Designing a minibinder against protein-L-isoaspartate O-methyltransferase

The target is a bacterial protein-L-isoaspartate O-methyltransferase.

Target sequence: MTDYSQSRRKMVDNQLRTNDVTDHRILDAMEAIPRERFVPASKKAIAYIDEDLPVGPADCGRVLMKPHIFGKLVQLAEIREDHVVLVVGAGAGYSAAVLSNLAASIVALEENEDLVKSATDVLVDLGIENAVVVDGPLVKGYASEGPYDVIFVDGAVETLPSVLTDQLKPLGRLVVVEGQGGAGVARLYQKSGEAVSSRFGFNAAAGLLPGFAAAEEFVF

Starting binder, the first template: SAFDRFRGLPFALRIRLREIARKYSDEENEELAELLAEQRRRTGRLTMRDLYDLADLVAERARRRQ

Predicted structure:
Amino acid sequence: MTDYSQSRRKMVDNQLRTNDVTDHRILDAMEAIPRERFVPASKKAIAYIDEDLPVGPADCGRVLMKPHIFGKLVQLAEIREDHVVLVVGAGAGYSAAVLSNLAASIVALEENEDLVKSATDVLVDLGIENAVVVDGPLVKGYASEGPYDVIFVDGAVETLPSVLTDQLKPLGRLVVVEGQGGAGVARLYQKSGEAVSSRFGFNAAAGLLPGFAAAEEFVF
Amino acid sequence: SAFDRFRGLPFALRIRLREIARKYSDEENEELAELLAEQRRRTGRLTMRDLYDLADLVAERARRRQ
């Protein structure tokens, strides 16, 4: 049985701390959660490199977010232990597992049936009791168990649908990477009363989530 | 639903049971509720693993009756 403990500690020390992830709850959670359980068997040896890794069925287009971007995005969300969190794009389930150590409850939304199954199985195998994977279109959120203190979008979007920010509690926060490639930025959306504002977080590249490409918008 | 008898369940269990209540027949839901109650009595708690294991058992029993 390969022991990934050293690789996991090196990820925390060399990828997270060096990239301004300083919240010890996040560092502890990412050291506790075995990232190798969330990647395909062929990728376990590189589970801890600081790169996006393909997950799920071949050619499904889904990736596990690289560690330093993920850690910074979690820190931007300012998750508290009493929060109920929606994860949009559960993928392999890694973000749900990490966030389960930070928040009271995780609703992890995923639309790919294979990913729903595998993410559920890993969460159960790890004994995680405060996170559940639910099936549904990512762009619609999951209103029936909302509203949420935090919505964590586990990937990039080109256009953020307002239905997601509508599902925030008062004072709720949503974090997301907007745009692709070198133009991508992590943003924080925050609800105050009925109004939603946003601010720049940091430069970030992440994999585009299905259904979030820009419509053929014509701004006229 | 058959699951209204349970109090103090973890958040994830409550959400999953709501989905099961819609999908399974009344007979399956009553059987699952009885198995879950016995598991809770025996061990003092219910886990997500308990739910999935017992739901699979109930679904398998229903399939065999056909």
């Amino acid at each position: 049985m390969t022991d990934y403990s050293q690789s996991r500690r090196k990820m925390v020390d060399n990828q997270l701390r060096t990239n301004d992830v300083t919240d010890h709850r996040i560092l502890d959670a990412m050291e506790a959660i075995p990232r190798e359980r969330f990647v395909p068997a062929s990728k376990k040896a590189i589970a801890y490199i600081d790169e996006d890794l393909p997950v799920g069925p071949a050619d499904c287009g889904r990736v596990l977010m690289k560690p330093h971007i993920f850690g910074k995005l979690v820190q931007l969300a300012e998750i508290r232990e009493d929060h109920v969190v929606l994860v949009v794009g559960a993928g392999a389930g890694y973000s749900a597992a990490v966030l389960s150590n930070l928040a009271a409850s995780i609703v992890a939304l995923e639309e790919n049936e294979d990913l729903v199954k595998s993410a559920t199985d890993v969460l159960v195998d790890l004994g995680i009791e405060n996170a559940v994977v639910v099936d549904g279109p990512l762009v619609k959120g999951y209103a029936s168990e909302g509203p949420y203190d935090v919505i964590f979008v586990d990937g990039a979007v080109e256009t953020l649908p307002s239905v997601l920010t509508d599902q925030l509690k008062p004072l709720g926060r949503l974090v997301v990477v907007e745009g692709q490639g070198g133009a991508g930025v992590a943003r924080l959306y925050q609800k105050s009363g009925e109004a939603v504002s946003s601010r720049f977080g940091f430069n970030a590249a992440a994999g585009l989530l299905p259904g979030f490409a820009a419509a053929e918008e014509f701004v006229f | 639903s058959a699951f209204d008898r349970f109090r103090g369940l973890p958040f994830a269990l409550r959400i999953r049971l709501r989905e099961i209540a819609r999908k399974y027949s009344d007979e399956e839901n009553e059987e699952l509720a009885e198995l879950l109650a016995e598991q809770r009595r025996r061990t003092g708690r219910l886990t997500m693993r308990d739910l999935y294991d017992l739901a699979d058992l109930v679904a398998e029993r229903a399939r065999r009756r056909q």

Every structure here is modeled, and every verdict on binding is a prediction drawn from the modeled interface rather than a measurement.

Problem. The binder's Arg18 and Arg49 form salt bridges with the target's Glu145 and Asp125, respectively, and Arg49 also rests on target Val124. What happens with tyrosine in place of Arg18 and phenylalanine in place of Arg49?

Solution. The candidate is predicted to bind far worse, and it cannot be placed reliably on the target. Uncharged rings probably make poor partners for these carboxylates, though neither substitution can be blamed individually.

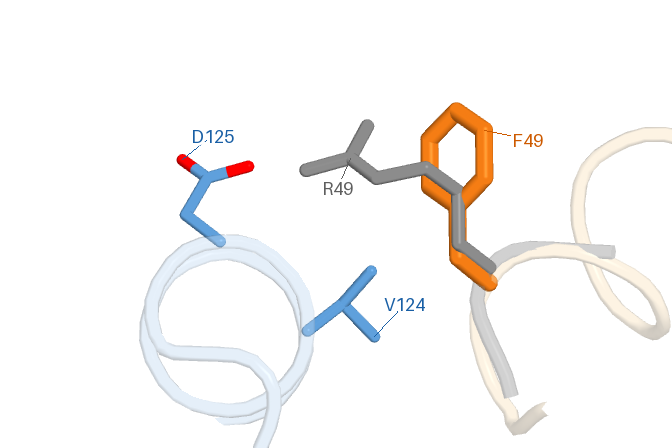
Phenylalanine in place of Arg49 near target Val124 and Asp125, overlaid on the template's pose, with the old side chain gray, the new orange and target residues blue. These views use one predicted model apiece and draw its polar contacts as dashes; the description keeps to bonds found in a majority of the models.

Problem. In the binder's third helix, Met48 touches target Glu129 and hydrogen-bonds to it through the backbone, while Tyr52 lies against target Thr120 and Val124. What about lysine in place of Met48 and leucine in place of Tyr52?

Solution. This is a large predicted loss. No dependable binding arrangement emerges, and the added charge, the missing ring or both may be responsible.

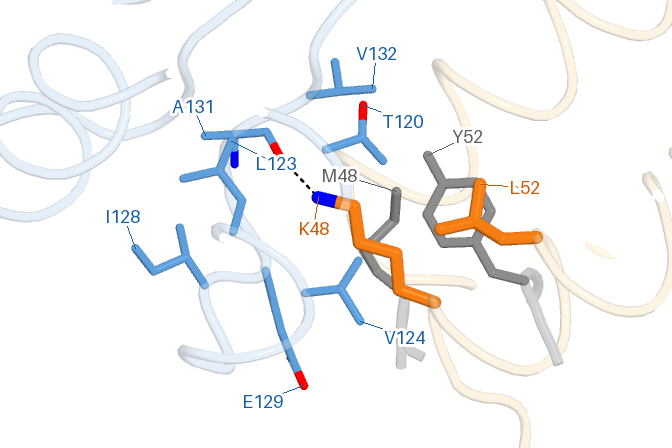
Lysine and leucine in place of Met48 and Tyr52, with target residues including Thr120, Val124 and Glu129.

Problem. Suppose only the binder residue bonded to target Glu129 changes. How does asparagine in place of Met48 fare?

Solution. It is predicted to be tolerated, and the template stays. Asn48 keeps both interactions with Glu129 and hydrogen-bonds to the backbone of target Ile128, suggesting that methionine itself is dispensable.

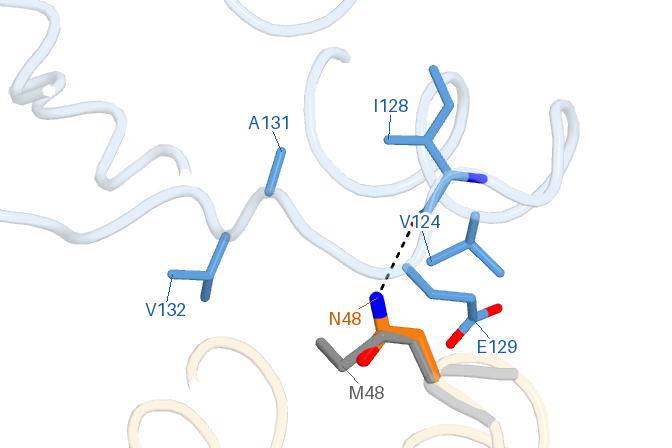
Asparagine in place of Met48, with target residues including Ile128 and Glu129.

Problem. Ile15, in the binder's first helix, sits against target Val132 and Glu145, while the binder's loop residue Leu46 grazes target Glu129. What follows from valine in place of Ile15 and isoleucine in place of Leu46?

Solution. A large predicted gain makes this candidate the template. Val15 keeps the same partners, Ile46 has no lasting target contact, and binder Met48 now reaches Val132. The smaller valine may allow a closer fit, but its effect cannot be separated from that of Ile46.

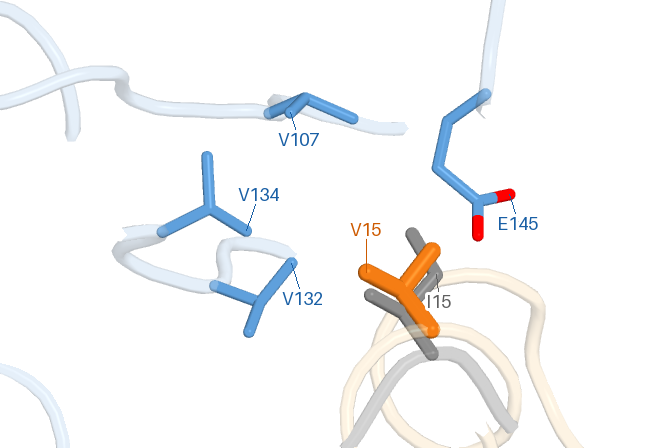
Valine in place of Ile15, near target Val107, Val132, Val134 and Glu145.

Problem. The binder's Ala12 nestles against target Asn130, Ala131 and Val132. What does tryptophan in place of Ala12 do?

Solution. It is expected to hurt greatly. Trp12 touches target Glu129 and Val132, bonding backbone to backbone with Glu129, but the binder shifts: its Phe11 leaves target Val84, and its Met48 loses Glu129. The ring is probably too bulky for the original arrangement.

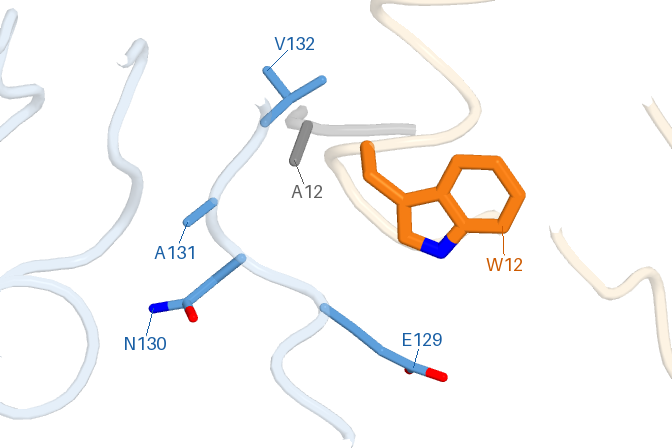
Tryptophan in place of Ala12, beside target Glu129 through Val132.

Problem. Glu27, in the binder's second helix, makes no consistent contact with the target. Does alanine in place of Glu27 matter?

Solution. It is predicted to diminish binding sharply. Ala27 also stays clear of the target, yet binder Phe11 loses target Val84, and binder Ala12 trades target Asn130 and Ala131 for a backbone bond with Glu129. The effect may be indirect, since no contact at position 27 explains it.

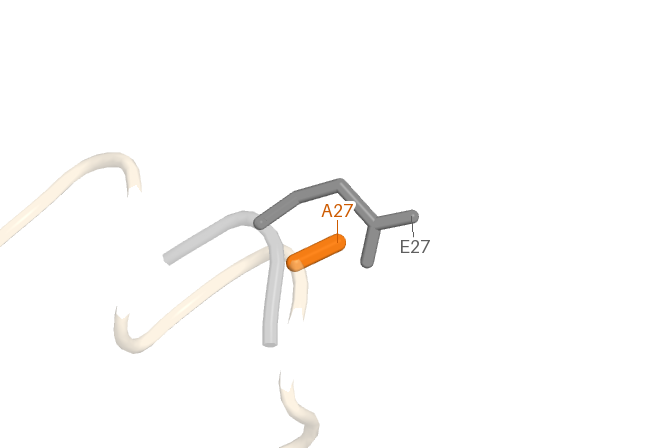
Alanine in place of Glu27, with no target residue near enough to draw.

Problem. The binder's loop residue Thr47 only brushes target Glu129. What comes of isoleucine in place of Thr47?

Solution. Predicted binding is about level, so threonine remains. Ile47 settles against Glu129 while binder Met48 loses target Val132, changes that may offset each other.

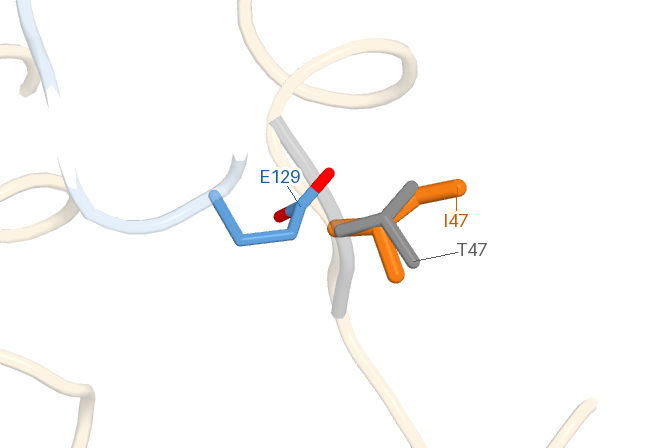
Isoleucine in place of Thr47, beside target Glu129.

Problem. Leu51, in the binder's third helix, has no regular partner on the target. What is expected of isoleucine in place of Leu51?

Solution. The candidate is predicted to bind better and becomes the template. Ile51 finds no partner either, and binder Met48 stops resting against target Glu129 while keeping its hydrogen bond. These contacts do not explain the gain.

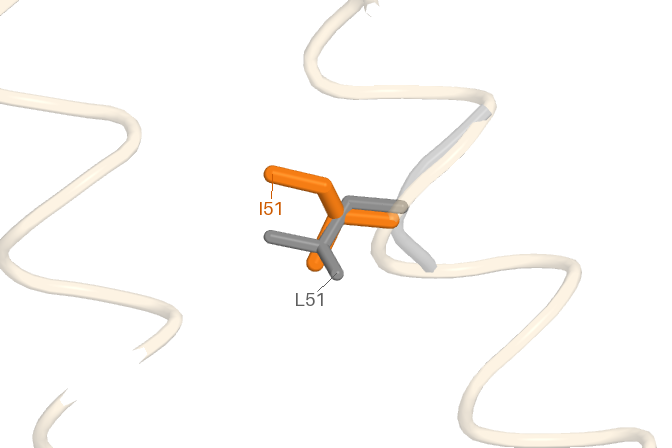
Isoleucine in place of Leu51, with no target residue close enough to show.

Problem. The binder's Lys23 forms a salt bridge with target Asp135. How does asparagine in place of Lys23 compare?

Solution. The prediction hardly moves, and lysine stays. The bridge disappears, but so does a close approach between binder Glu19 and Asp135, so lost attraction may be balanced by relieved repulsion.

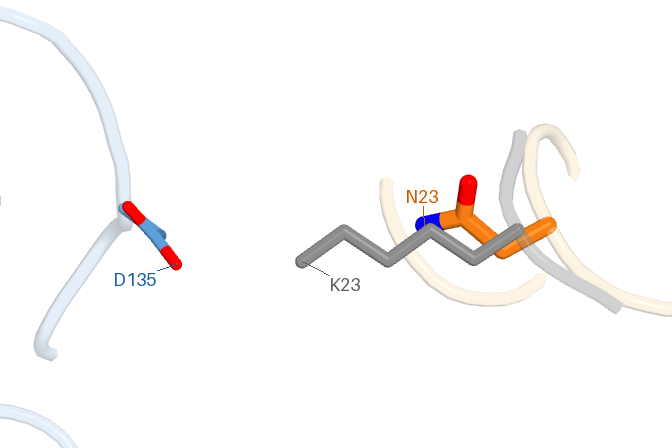
Asparagine in place of Lys23, near target Asp135.

Problem. Binder Glu19 lies near the similarly charged target Asp135, and binder Thr47 skims target Glu129. What about lysine in place of Glu19 with histidine in place of Thr47?

Solution. The pair is predicted to be damaging. Yet Lys19 forms a salt bridge with Asp135, His47 touches and hydrogen-bonds to Glu129, and binder Met48 leans on Glu129 again. These attractive-looking contacts leave the loss unexplained.

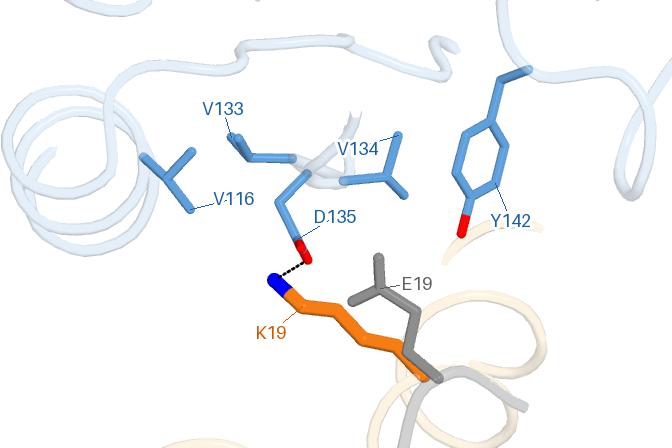
Lysine in place of Glu19, with target residues including Asp135 and Tyr142.

Problem. The binder's Arg18 pairs with target Glu145. What happens with lysine in place of Arg18?

Solution. The substitution is predicted to be neutral, leaving the template as it is. Lys18 preserves the salt bridge, which suggests that either positive side chain serves.

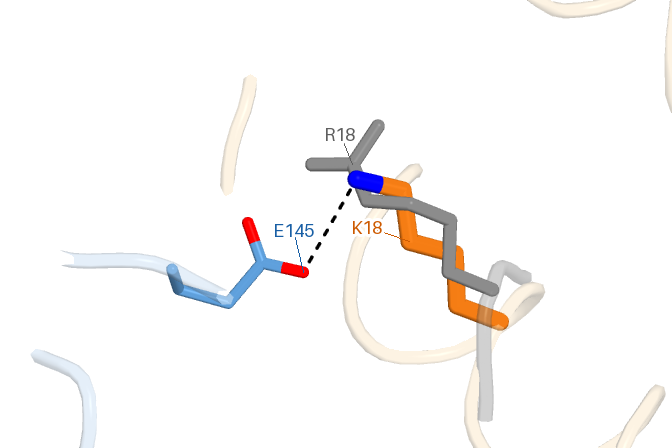
Lysine in place of Arg18, beside target Glu145.

Problem. Binder Glu19 still holds its negative charge near target Asp135. What does phenylalanine in place of Glu19 bring?

Solution. It brings a large predicted loss, although the ring lies against Asp135. Both candidates lacking Glu19 fall behind, so glutamate may supply something useful, perhaps the hydrogen bond to target Tyr142 seen in the starting design.

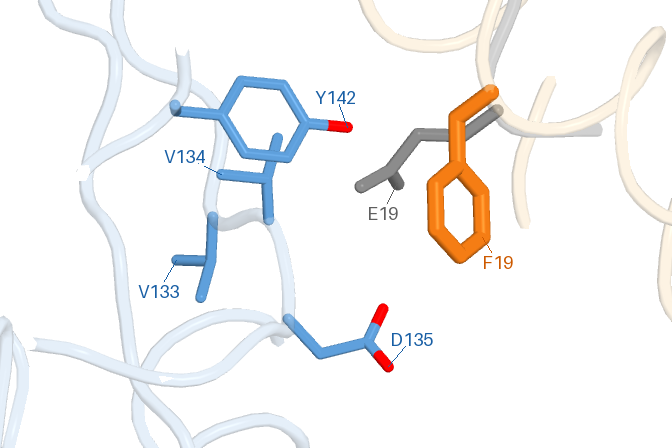
Phenylalanine in place of Glu19, near target Val133, Val134, Asp135 and Tyr142.

Problem. The binder's loop residue Arg45 makes glancing contact with target Glu129. How does phenylalanine in place of Arg45 fare?

Solution. It is predicted to be tolerated but is not carried forward. Phe45 has no persistent target contact, so this position probably contributes little to the interface.

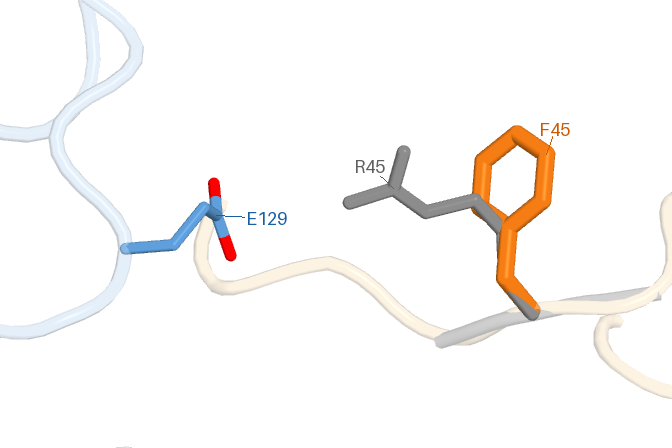
Phenylalanine in place of Arg45, near target Glu129.

Problem. Binder Met48 bonds to target Glu129 and touches Val132, while binder Tyr52 covers target Thr120 and Val124. What follows from valine in place of Met48 and threonine in place of Tyr52?

Solution. The candidate is predicted to bind much worse. The binder shifts, with Val48 moving to Thr120, Thr52 losing its hold on the target, and Phe11 leaving target Val84. Threonine may be too short to replace the ring, and both new residues are beta-branched, which helices tend to disfavor. Neither substitution is tested alone.

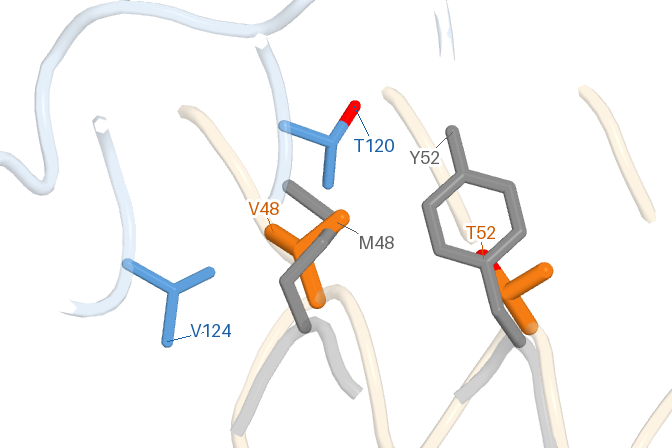
Valine and threonine in place of Met48 and Tyr52 near target Thr120 and Val124, with the old binder overlaid on the new pose.

Problem. Arg16, in the binder's first helix, just reaches target Val132. What does alanine in place of Arg16 do?

Solution. It is predicted to boost binding and enters the template. Ala16 likewise only grazes Val132. Binder Met48 rests on target Glu129 again, binder Ala12 loses target Ala131 and Val132, and binder Glu19 no longer crowds target Asp135. Removing the long side chain may let the helix settle with less repulsion.

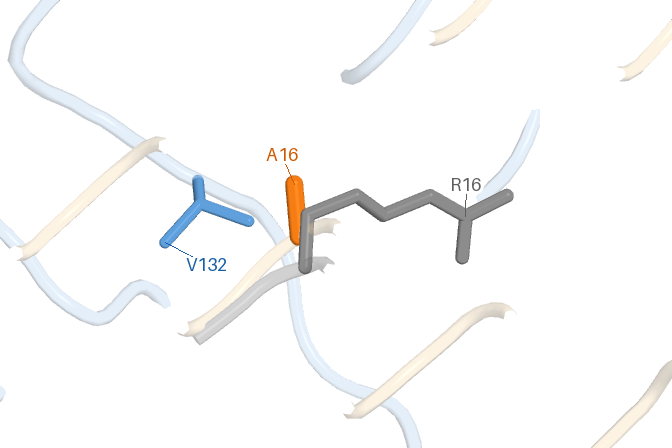
Alanine in place of Arg16, near target Val132.

This candidate is the best overall. It carries Val15, Ala16, Ile46 and Ile51, has a confidently modeled interface, and is predicted to bind far better than the start.

Final sequence: SAFDRFRGLPFALRVALREIARKYSDEENEELAELLAEQRRRTGRITMRDIYDLADLVAERARRRQ

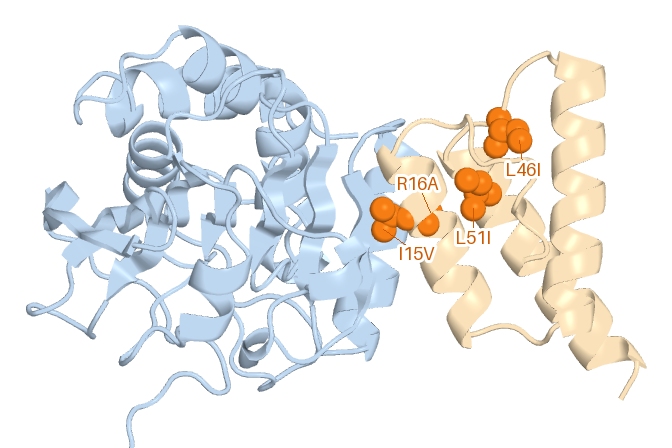
The final complex, with the target pale blue, the binder pale orange and side chains that differ from the start as orange spheres.

What does this target want from a binder? The predictions favor a first helix that lays hydrophobic residues on the target's strands: Phe11 on Val84, Ser105 and Val107, and a compact Val15 on Val132. They favor small side chains at binder positions 12 and 16, a positive charge at 18 for target Glu145, and glutamate at 19, which touches target Val134 and hydrogen-bonds to Tyr142. The bridge from binder Lys23 to target Asp135 appears optional.

In the third helix, they favor methionine or asparagine at 48, keeping the backbone bond to target Glu129, along with Arg49 against target Val124 and Asp125, and Tyr52 over target Thr120 and Val124. Outside the contact surface, they prefer binder Glu27 and Ile51. They argue against a bulky ring at 12 or 19, against making both 18 and 49 aromatic, and against shrinking 52 while also changing 48.